Nanobody substitutions at a surface of cytidine deaminase

The nanobody covers a surface of cytidine deaminase built largely from two loops, one rich in aromatic residues and the other in prolines surrounding an arginine. Neighbouring helices and strands add both charged and hydrophobic side chains. All structures and binding effects described here are computed estimates, and confirming them would take experiments.

Target sequence: MKIEQLIVEAKKARELAYVPYSKFKVGAALLTKGGSVYRGCNIENAAYSMCNCAERTALFKAYSEGETEFAALAVIADTPRPVPPCGACRQVIAELCPGDMKVILANLSGDIKIVTVNELLPEAFAAEDMHE

Starting nanobody sequence: QWQLVESGGGLVQAGGSLRLSCTASGFSIRSYDMGWYRQTAGNEREWVAFIDSGRFIMYADSVEGRFTISRDNAKNTVYLQMNSLKPEDTAVYYCAAERRHYGRGYKVDYWGQGTPVTVSS

Computed backbone of the complex, before any changes:
Amino acid sequence: MKIEQLIVEAKKARELAYVPYSKFKVGAALLTKGGSVYRGCNIENAAYSMCNCAERTALFKAYSEGETEFAALAVIADTPRPVPPCGACRQVIAELCPGDMKVILANLSGDIKIVTVNELLPEAFAAEDMHE
Amino acid sequence: QWQLVESGGGLVQAGGSLRLSCTASGFSIRSYDMGWYRQTAGNEREWVAFIDSGRFIMYADSVEGRFTISRDNAKNTVYLQMNSLKPEDTAVYYCAAERRHYGRGYKVDYWGQGTPVTVSS
Repeated sequence: MKIEQLIVEAKKARELAYVPYSKFKVGAALLTKGGSVYRGCNIENAAYSMCNCAERTALFKAYSEGETEFAALAVIADTPRPVPPCGACRQVIAELCPGDMKVILANLSGDIKIVTVNELLPEAFAAEDMHE
Repeated sequence: QWQLVESGGGLVQAGGSLRLSCTASGFSIRSYDMGWYRQTAGNEREWVAFIDSGRFIMYADSVEGRFTISRDNAKNTVYLQMNSLKPEDTAVYYCAAERRHYGRGYKVDYWGQGTPVTVSS
């Protein structure tokens, strides 16, 4: 599957977002190594600790269906530059995805930035764990 | 009153360098993600560089390897070091302060007024 196709799947997912509080819709599409695509959108809650981001939605769906081998993740939102995942989602991505996996960050204006999982969380998690 | 003020723009020959500064007053950049954008006449603002409140940095492909974003939270200032400048880099450069609201929303809270950069061939 081409990167543009995965971005289209993320954009479709974004339209289903439940965001009554922030009004900020995010979509994600997770490509497995087997070629399956899992979509996610952010789903907010009045108790903000219960909010679920688009990236995490897609990853948890894949895991709960037994898919644990991932090839790429696309994330899209209406932002002035490609949207980075939030810190909580970066941690989940780092936990479940290979460090060299491509993460495609996009906006609705056609701006695209491709990074690796390692580039999302270069030192913060490992350094904090080592200093306990 | 809240403001972002860019400085350091000017005229430079192709291949040269400039360092832009963006200083915040009325708020601390410590809790903000910071970005640089640029705009040519008749076009939309184009993203250039991003640095979050932690250590994550990314650049537009057109400037990666030539530009470096950095922040100094103690001076309330973000910088853009621009090396190997090309005539295509000619634009008004804006800094922006951006953050998530309510954990899920993400917005630009503040735009600077801009500093012009002209790169002559």

Numbering runs sequentially along each chain and follows no antibody scheme. In the starting model, the binder's CDR2 lies against target Pro84, Arg90 and Leu120, its framework meets target Pro80 to Pro82 and Lys113, and its CDR3 reaches from target Arg81 to Tyr21 and Phe24. Every substitution is in the binder, and each variant is compared with the parent sequence, meaning the best design up to that point.

The combination p.Met58Tyr, p.Arg100Asp and p.Arg104Trp scores far below the starting sequence. In the parent, Met58 rests against target Lys113, Arg100 hydrogen-bonds to the backbone of target Pro84 and touches Cys86, and Arg104 lies against target Glu44. The variant cannot be placed reliably on the target. Aspartate could not donate the hydrogen bond that arginine does, but either new aromatic ring might also be responsible.

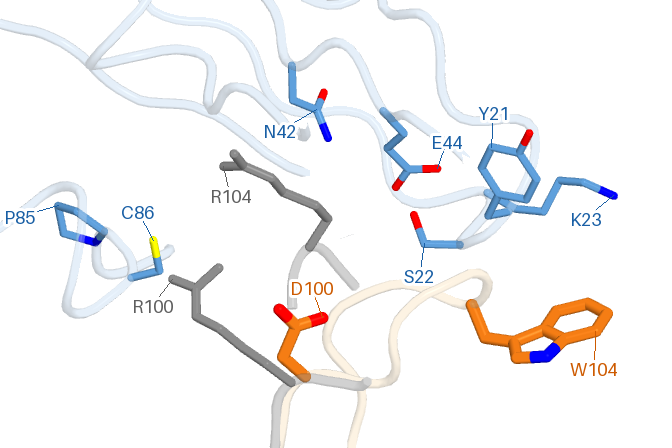
Substitutions p.Arg104Trp and p.Arg100Asp overlaid on the parent pose, with old side chains in gray, new ones in orange and target residues, including Glu44 and Cys86, in blue. Each close-up shows one of several predicted models, with close polar atoms joined by dashes; the text counts only contacts that most of the models share.

For p.Phe50Leu, p.Tyr102Asn and p.Gly105Tyr together, the predicted effect is strongly negative. The parent's Phe50 sits on target Arg81 and Pro84, Tyr102 meets target Tyr21 and Tyr48, and Gly105 grazes target Ser22 and Phe24. No dependable complex emerges for the variant. It removes two contacting rings and adds one where there may be little room, and these effects cannot be separated.

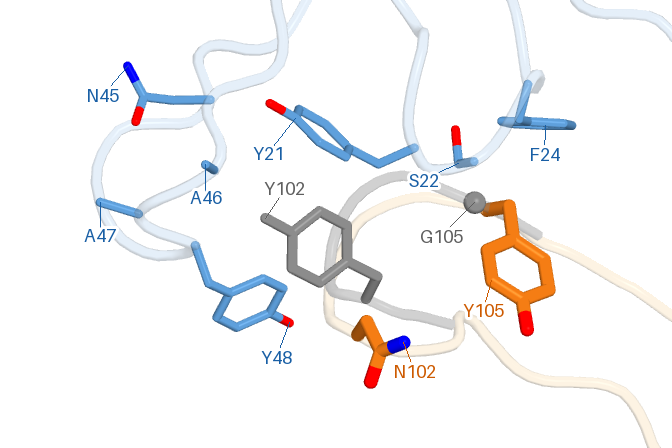
Substitutions p.Tyr102Asn and p.Gly105Tyr with target Tyr21, Ser22, Phe24 and Tyr48.

On its own, p.Phe56Met in CDR2 is predicted to impair binding. The phenylalanine lies against the target's helical residues Arg90, Glu119 and Leu120, whereas the methionine variant has no trustworthy placement. Since methionine is also hydrophobic, the result suggests that this patch prefers the broad, rigid face of a ring to a flexible chain.

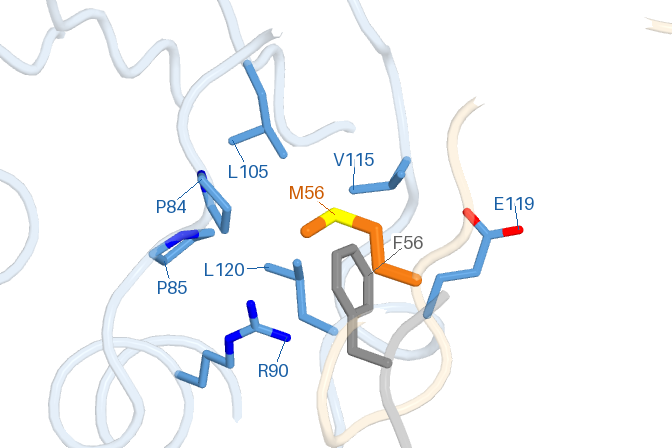
Substitution p.Phe56Met with target Arg90, Glu119 and Leu120.

With p.Gly54Asp, also in CDR2, the design scores above the parent sequence. Glycine makes no consistent target contact, and aspartate just brushes target Arg90, while binder Tyr37 loses its contact with target Arg81. Extra negative charge near the arginine may help, although no salt bridge is modelled for Asp54. The substitution is carried forward, and the updated parent model has somewhat different contacts, notably in CDR3.

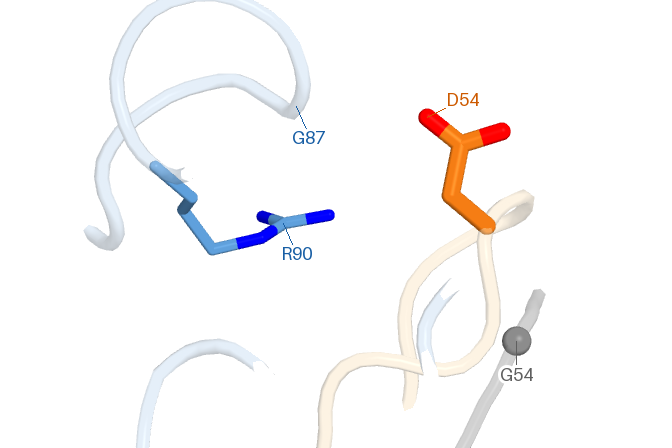
Substitution p.Gly54Asp with target Gly87 and Arg90.

Adding p.Met58Val, p.Arg100Phe and p.Lys107Arg is predicted to impair binding severely. In the parent, Met58 now touches target Pro84, Arg100 lies against target Ser22 and Phe24, and Lys107 has no regular partner on the target. The variant's position is too uncertain to give contacts. A short, branched valine or a rigid phenylalanine could fit poorly where a flexible chain lay, but neither is tested alone.

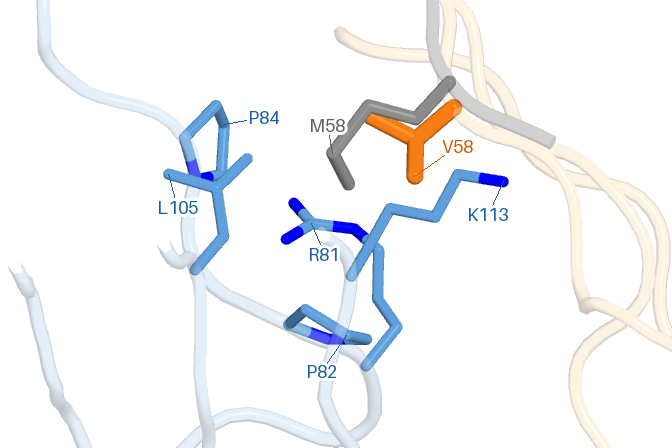
Substitution p.Met58Val with target Pro82, Pro84, Leu105 and Lys113.

A variant carrying p.Asp52Arg, p.Phe56Pro and p.Arg104Leu scores far below the parent sequence, and its binding mode is unresolved. The parent's Asp52 forms a salt bridge with target Arg90, Phe56 covers target Pro84, Arg90 and Leu120, and Arg104 skims target Ser22 and Lys23. Arginine at 52 would face a like charge, and proline would remove the aromatic face while constraining the CDR2 backbone. Either is a plausible cause.

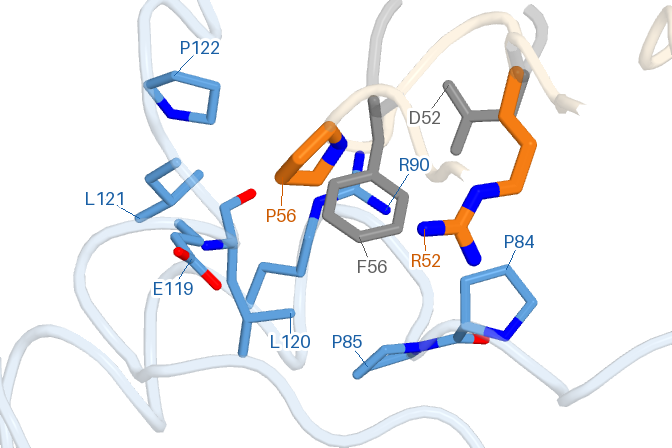
Substitutions p.Phe56Pro and p.Asp52Arg overlaid on the parent pose, with target Pro84, Arg90 and Leu120.

When p.Asp52Arg comes with p.Arg100Leu and p.Gly105Ser, the predicted effect is again strongly negative, with no credible docked structure. At stake are the salt bridge to target Arg90, the contacts of Arg100 with target Ser22 and Phe24, and a hydrogen bond between the backbones of Gly105 and target Ser22. The recurring charge reversal is suspect, though its companions could also account for the loss.

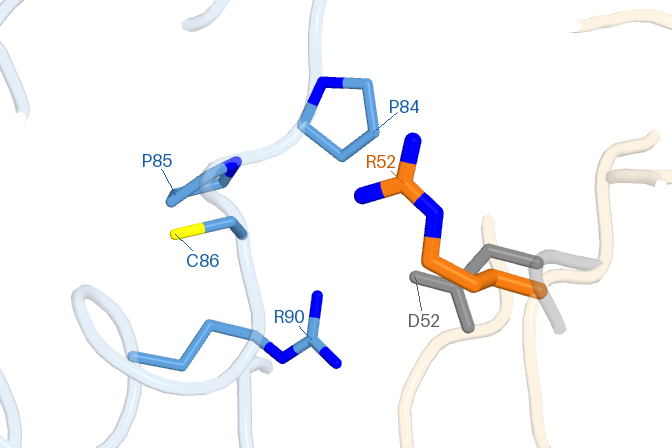
Substitution p.Asp52Arg overlaid on the parent pose, with target Pro84, Cys86 and Arg90.

The single substitution p.Met58Leu scores about level with the parent sequence. Leucine keeps methionine's contact with target Pro84 and also reaches target Leu105. This nonpolar patch seems to accept either similarly sized side chain, and the added contact brings no evident benefit. Met58 stays.

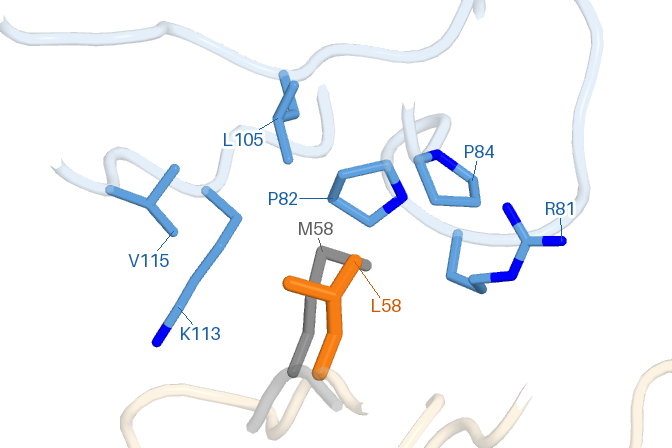
Substitution p.Met58Leu with target Pro84 and Leu105.

In CDR3, p.Gly105Leu has a negative predicted effect. The backbone hydrogen bond to target Ser22 gives way to a glancing contact with target Phe24, and the nanobody shifts. Binder Gly103 loses its backbone bond to target Tyr21, Arg100 leaves target Phe24, and Tyr106 leaves target Pro80. New contacts from Phe56 to target Leu105 and Glu119, and from Met58 to target Pro82, apparently do not compensate.

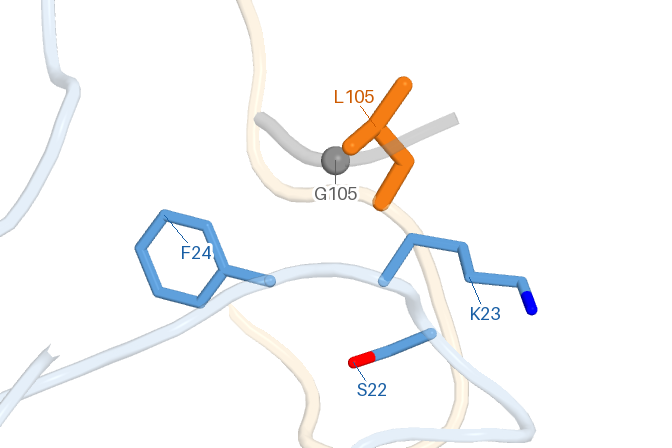
Substitution p.Gly105Leu with target Ser22, Lys23 and Phe24.

At the same position, p.Gly105Ala also scores below the parent sequence. Alanine settles against target Phe24 in place of the Ser22 bond, and the binder moves, losing the same Gly103, Arg100 and Tyr106 contacts. Tyr102 gains target Tyr48, and Tyr106 gains target Pro84. Even a methyl group appears enough to disturb the close approach of the two backbones.

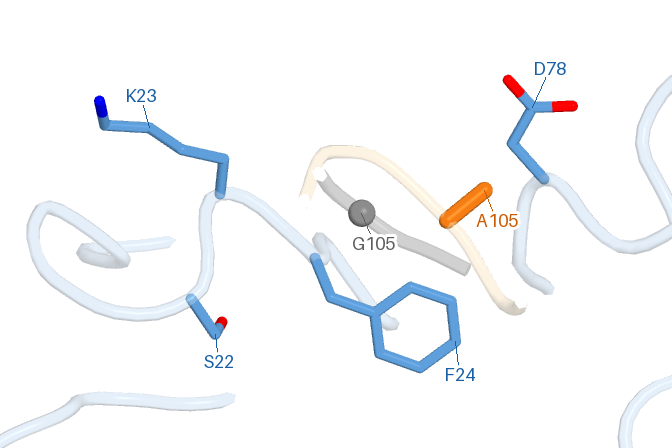
Substitution p.Gly105Ala with target Ser22, Phe24 and Asp78.

Introducing p.Glu98Trp is predicted to impair binding greatly. The glutamate forms a salt bridge with target Arg81, and the tryptophan variant finds no well-defined position. A bulky neutral ring cannot supply that charge pairing and may crowd binder Trp47, Phe50 and Tyr106, which already surround the arginine.

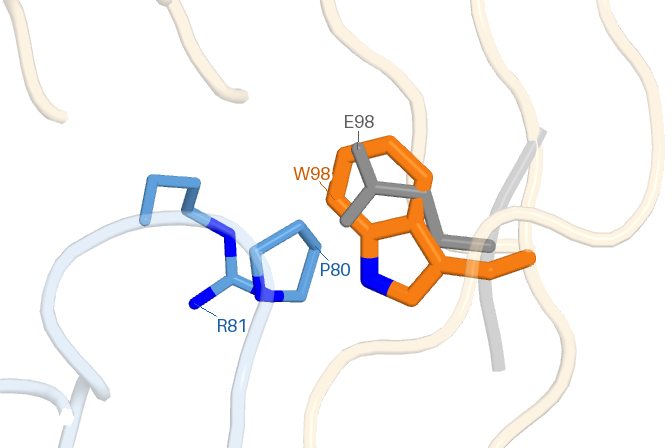
Substitution p.Glu98Trp overlaid on the parent pose, with target Pro80 and Arg81.

For p.Ile57Thr in CDR2, the predicted effect is positive. Neither residue makes a lasting contact with the target, so the contacts do not explain the gain. Threonine keeps the branched shape while adding polarity, which might suit the binder's own loop. Thr57 joins Asp54 in the parent sequence.

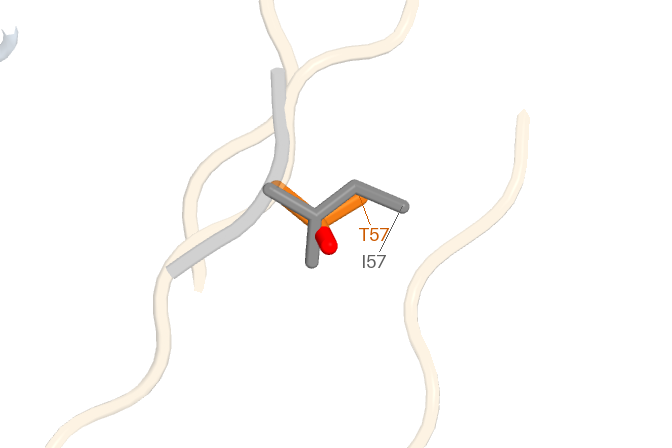
Substitution p.Ile57Thr, with no target residue near enough to draw.

The p.Tyr106Trp variant scores far below this parent. Tyrosine lies against target Phe24, Thr79 and Pro80 and hydrogen-bonds to target Arg81. Tryptophan touches all of these but lacks the hydrogen bond, and the binder shifts so that Phe56 trades target Pro84 for Glu119. The site probably depends on tyrosine's hydroxyl, its smaller ring, or both.

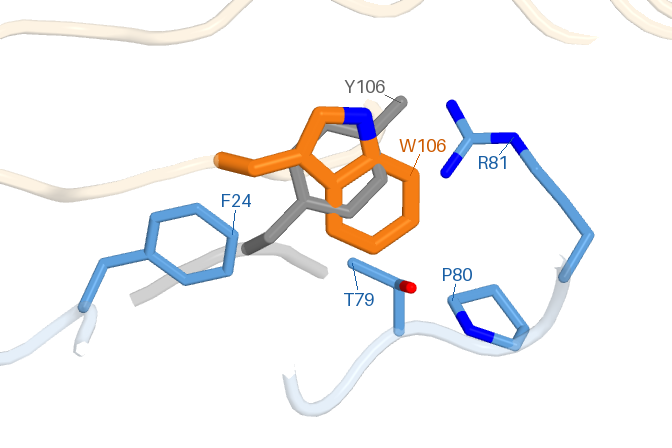
Substitution p.Tyr106Trp with target Phe24, Thr79, Pro80 and Arg81.

One residue along, p.Lys107Arg leaves predicted binding essentially unchanged and is not kept. Both side chains are positive, and neither engages the target consistently. This suggests that the earlier loss involving this substitution owes more to p.Met58Val, p.Arg100Phe or their combination.

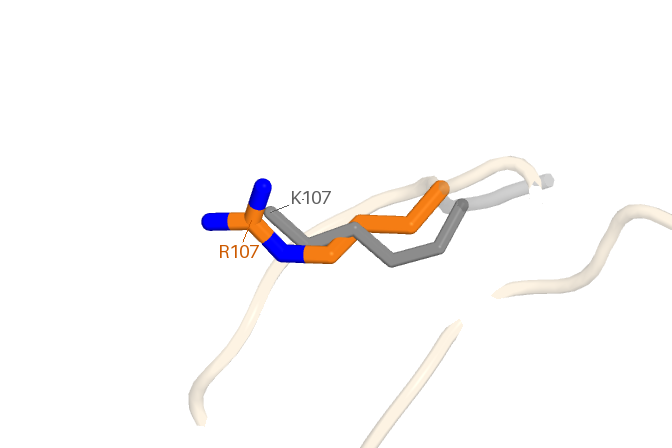
Substitution p.Lys107Arg, with no target residue near enough to draw.

Together, p.Arg30Tyr, p.Phe50Arg and p.Phe56Tyr have a strongly negative predicted effect, and the resulting complex is too uncertain to read. The parent's Arg30, in CDR1, has no stable target contact, but Phe50 meets target Arg81 and Pro84, and Phe56 meets target Pro84, Arg90 and Leu120. Arginine at 50 would bring like charges together, and a hydroxyl at 56 might be awkward to bury. Their separate costs are unknown.

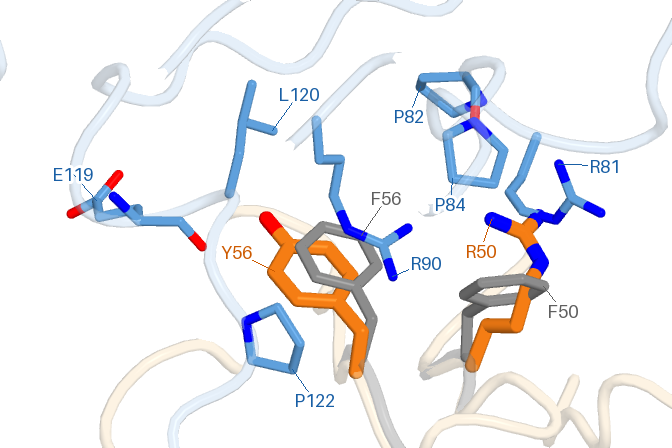
Substitutions p.Phe56Tyr and p.Phe50Arg overlaid on the parent pose, with target Arg81, Pro84, Arg90 and Leu120.

With p.Tyr102Phe, the predicted effect is neutral. Either ring rests on target Tyr21, and binder Val108 picks up a contact with target Pro80. The hydroxyl seems dispensable here as long as the aromatic contact remains. The parent sequence keeps Tyr102.

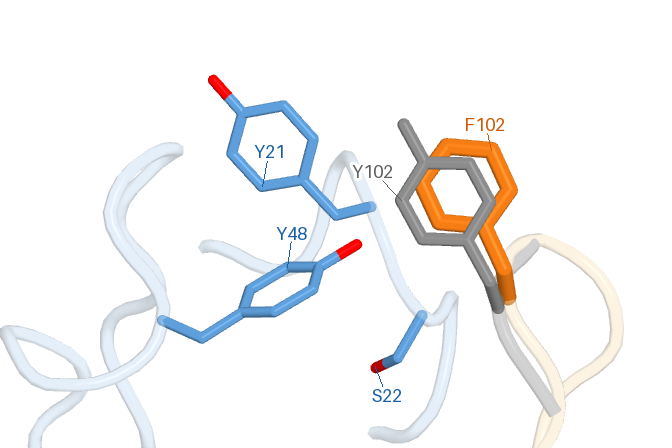
Substitution p.Tyr102Phe with target Tyr21, Ser22 and Tyr48.

The combination p.Asp52Glu, p.Arg55Tyr and p.Arg100Met is predicted to improve binding. Glu52 preserves the salt bridge to target Arg90 with a longer side chain, and position 55 has no persistent target contact before or after. Met100 stays on target Phe24 but gives up Ser22, while binder Gly103 gains a backbone hydrogen bond with that serine and Val108 meets target Pro80. Removing two positive charges may suit a surface bearing arginines and lysines, and CDR3 may seat more closely. No single substitution can be credited, and all three are carried forward.

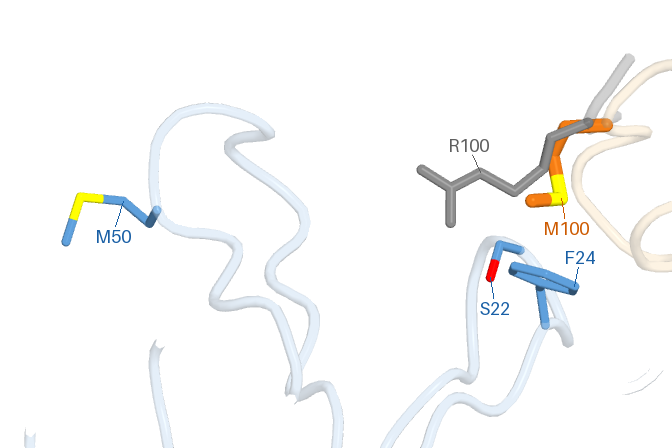
Substitution p.Arg100Met with target Ser22, Phe24 and Met50.

Against that parent sequence, p.Gly105Val is predicted to impair binding severely. Glycine still bonds through its backbone to target Ser22, while the valine variant yields no reliable complex. As with alanine and leucine, a side chain here seems to obstruct the backbone pairing, and valine's branching next to the main chain may make it especially hard to accommodate. Gly105 stays.

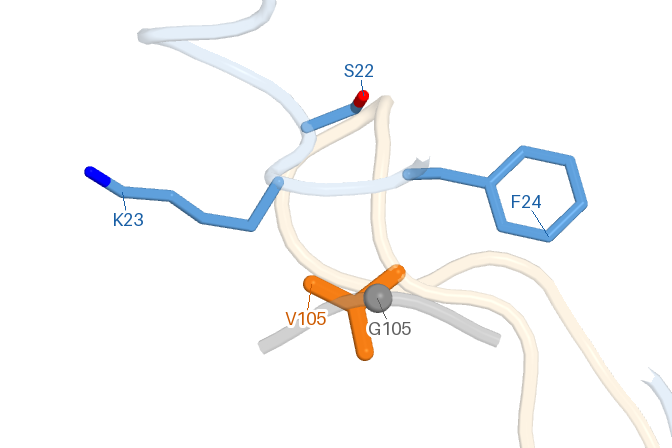
Substitution p.Gly105Val overlaid on the parent pose, with target Ser22, Lys23 and Phe24.

The best design overall carries p.Asp52Glu, p.Gly54Asp, p.Arg55Tyr, p.Ile57Thr and p.Arg100Met. It scores far above the starting sequence, and its interface is modelled with confidence.

Final nanobody sequence: QWQLVESGGGLVQAGGSLRLSCTASGFSIRSYDMGWYRQTAGNEREWVAFIESDYFTMYADSVEGRFTISRDNAKNTVYLQMNSLKPEDTAVYYCAAERMHYGRGYKVDYWGQGTPVTVSS

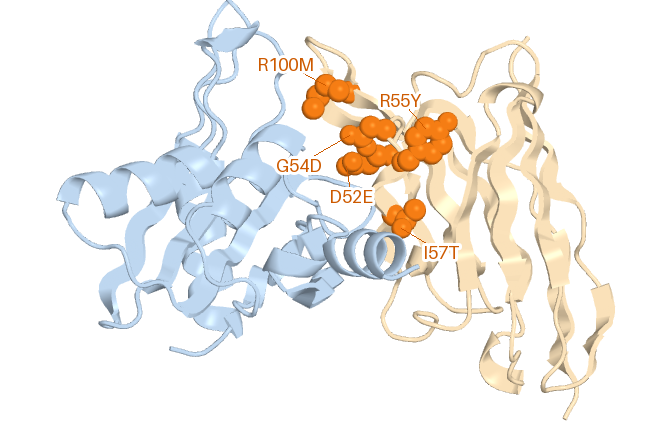
The whole final complex, with the target in pale blue, the binder in pale orange and side chains that differ from the start as orange spheres.

The predictions favor a binder that meets this target's positive charges with acidic residues: glutamate at 98 for target Arg81, and glutamate or aspartate at 52 for target Arg90, with Asp54 nearby. Framework Asp61 and Glu64 pair with target Lys113, although no variant tests them. Around the target's proline-rich loop, the favored binder has phenylalanines at 50 and 56, methionine or leucine at 58, and a tyrosine at 106 that supplies both a ring and a hydrogen bond. The evidence for Phe50 and the acid at 52 comes from contacts and combined substitutions only.

At the target's aromatic loop, the predictions favor tyrosine or phenylalanine at binder position 102 and close backbone pairing through Gly103 and Gly105, with methionine accepted at 100. Away from direct contact, threonine is preferred to isoleucine at 57. They argue against a side chain at 105, tryptophan at 98 or 106, methionine at 56 and, less conclusively, positive charge at 50 or 52, where it would face the target's arginines.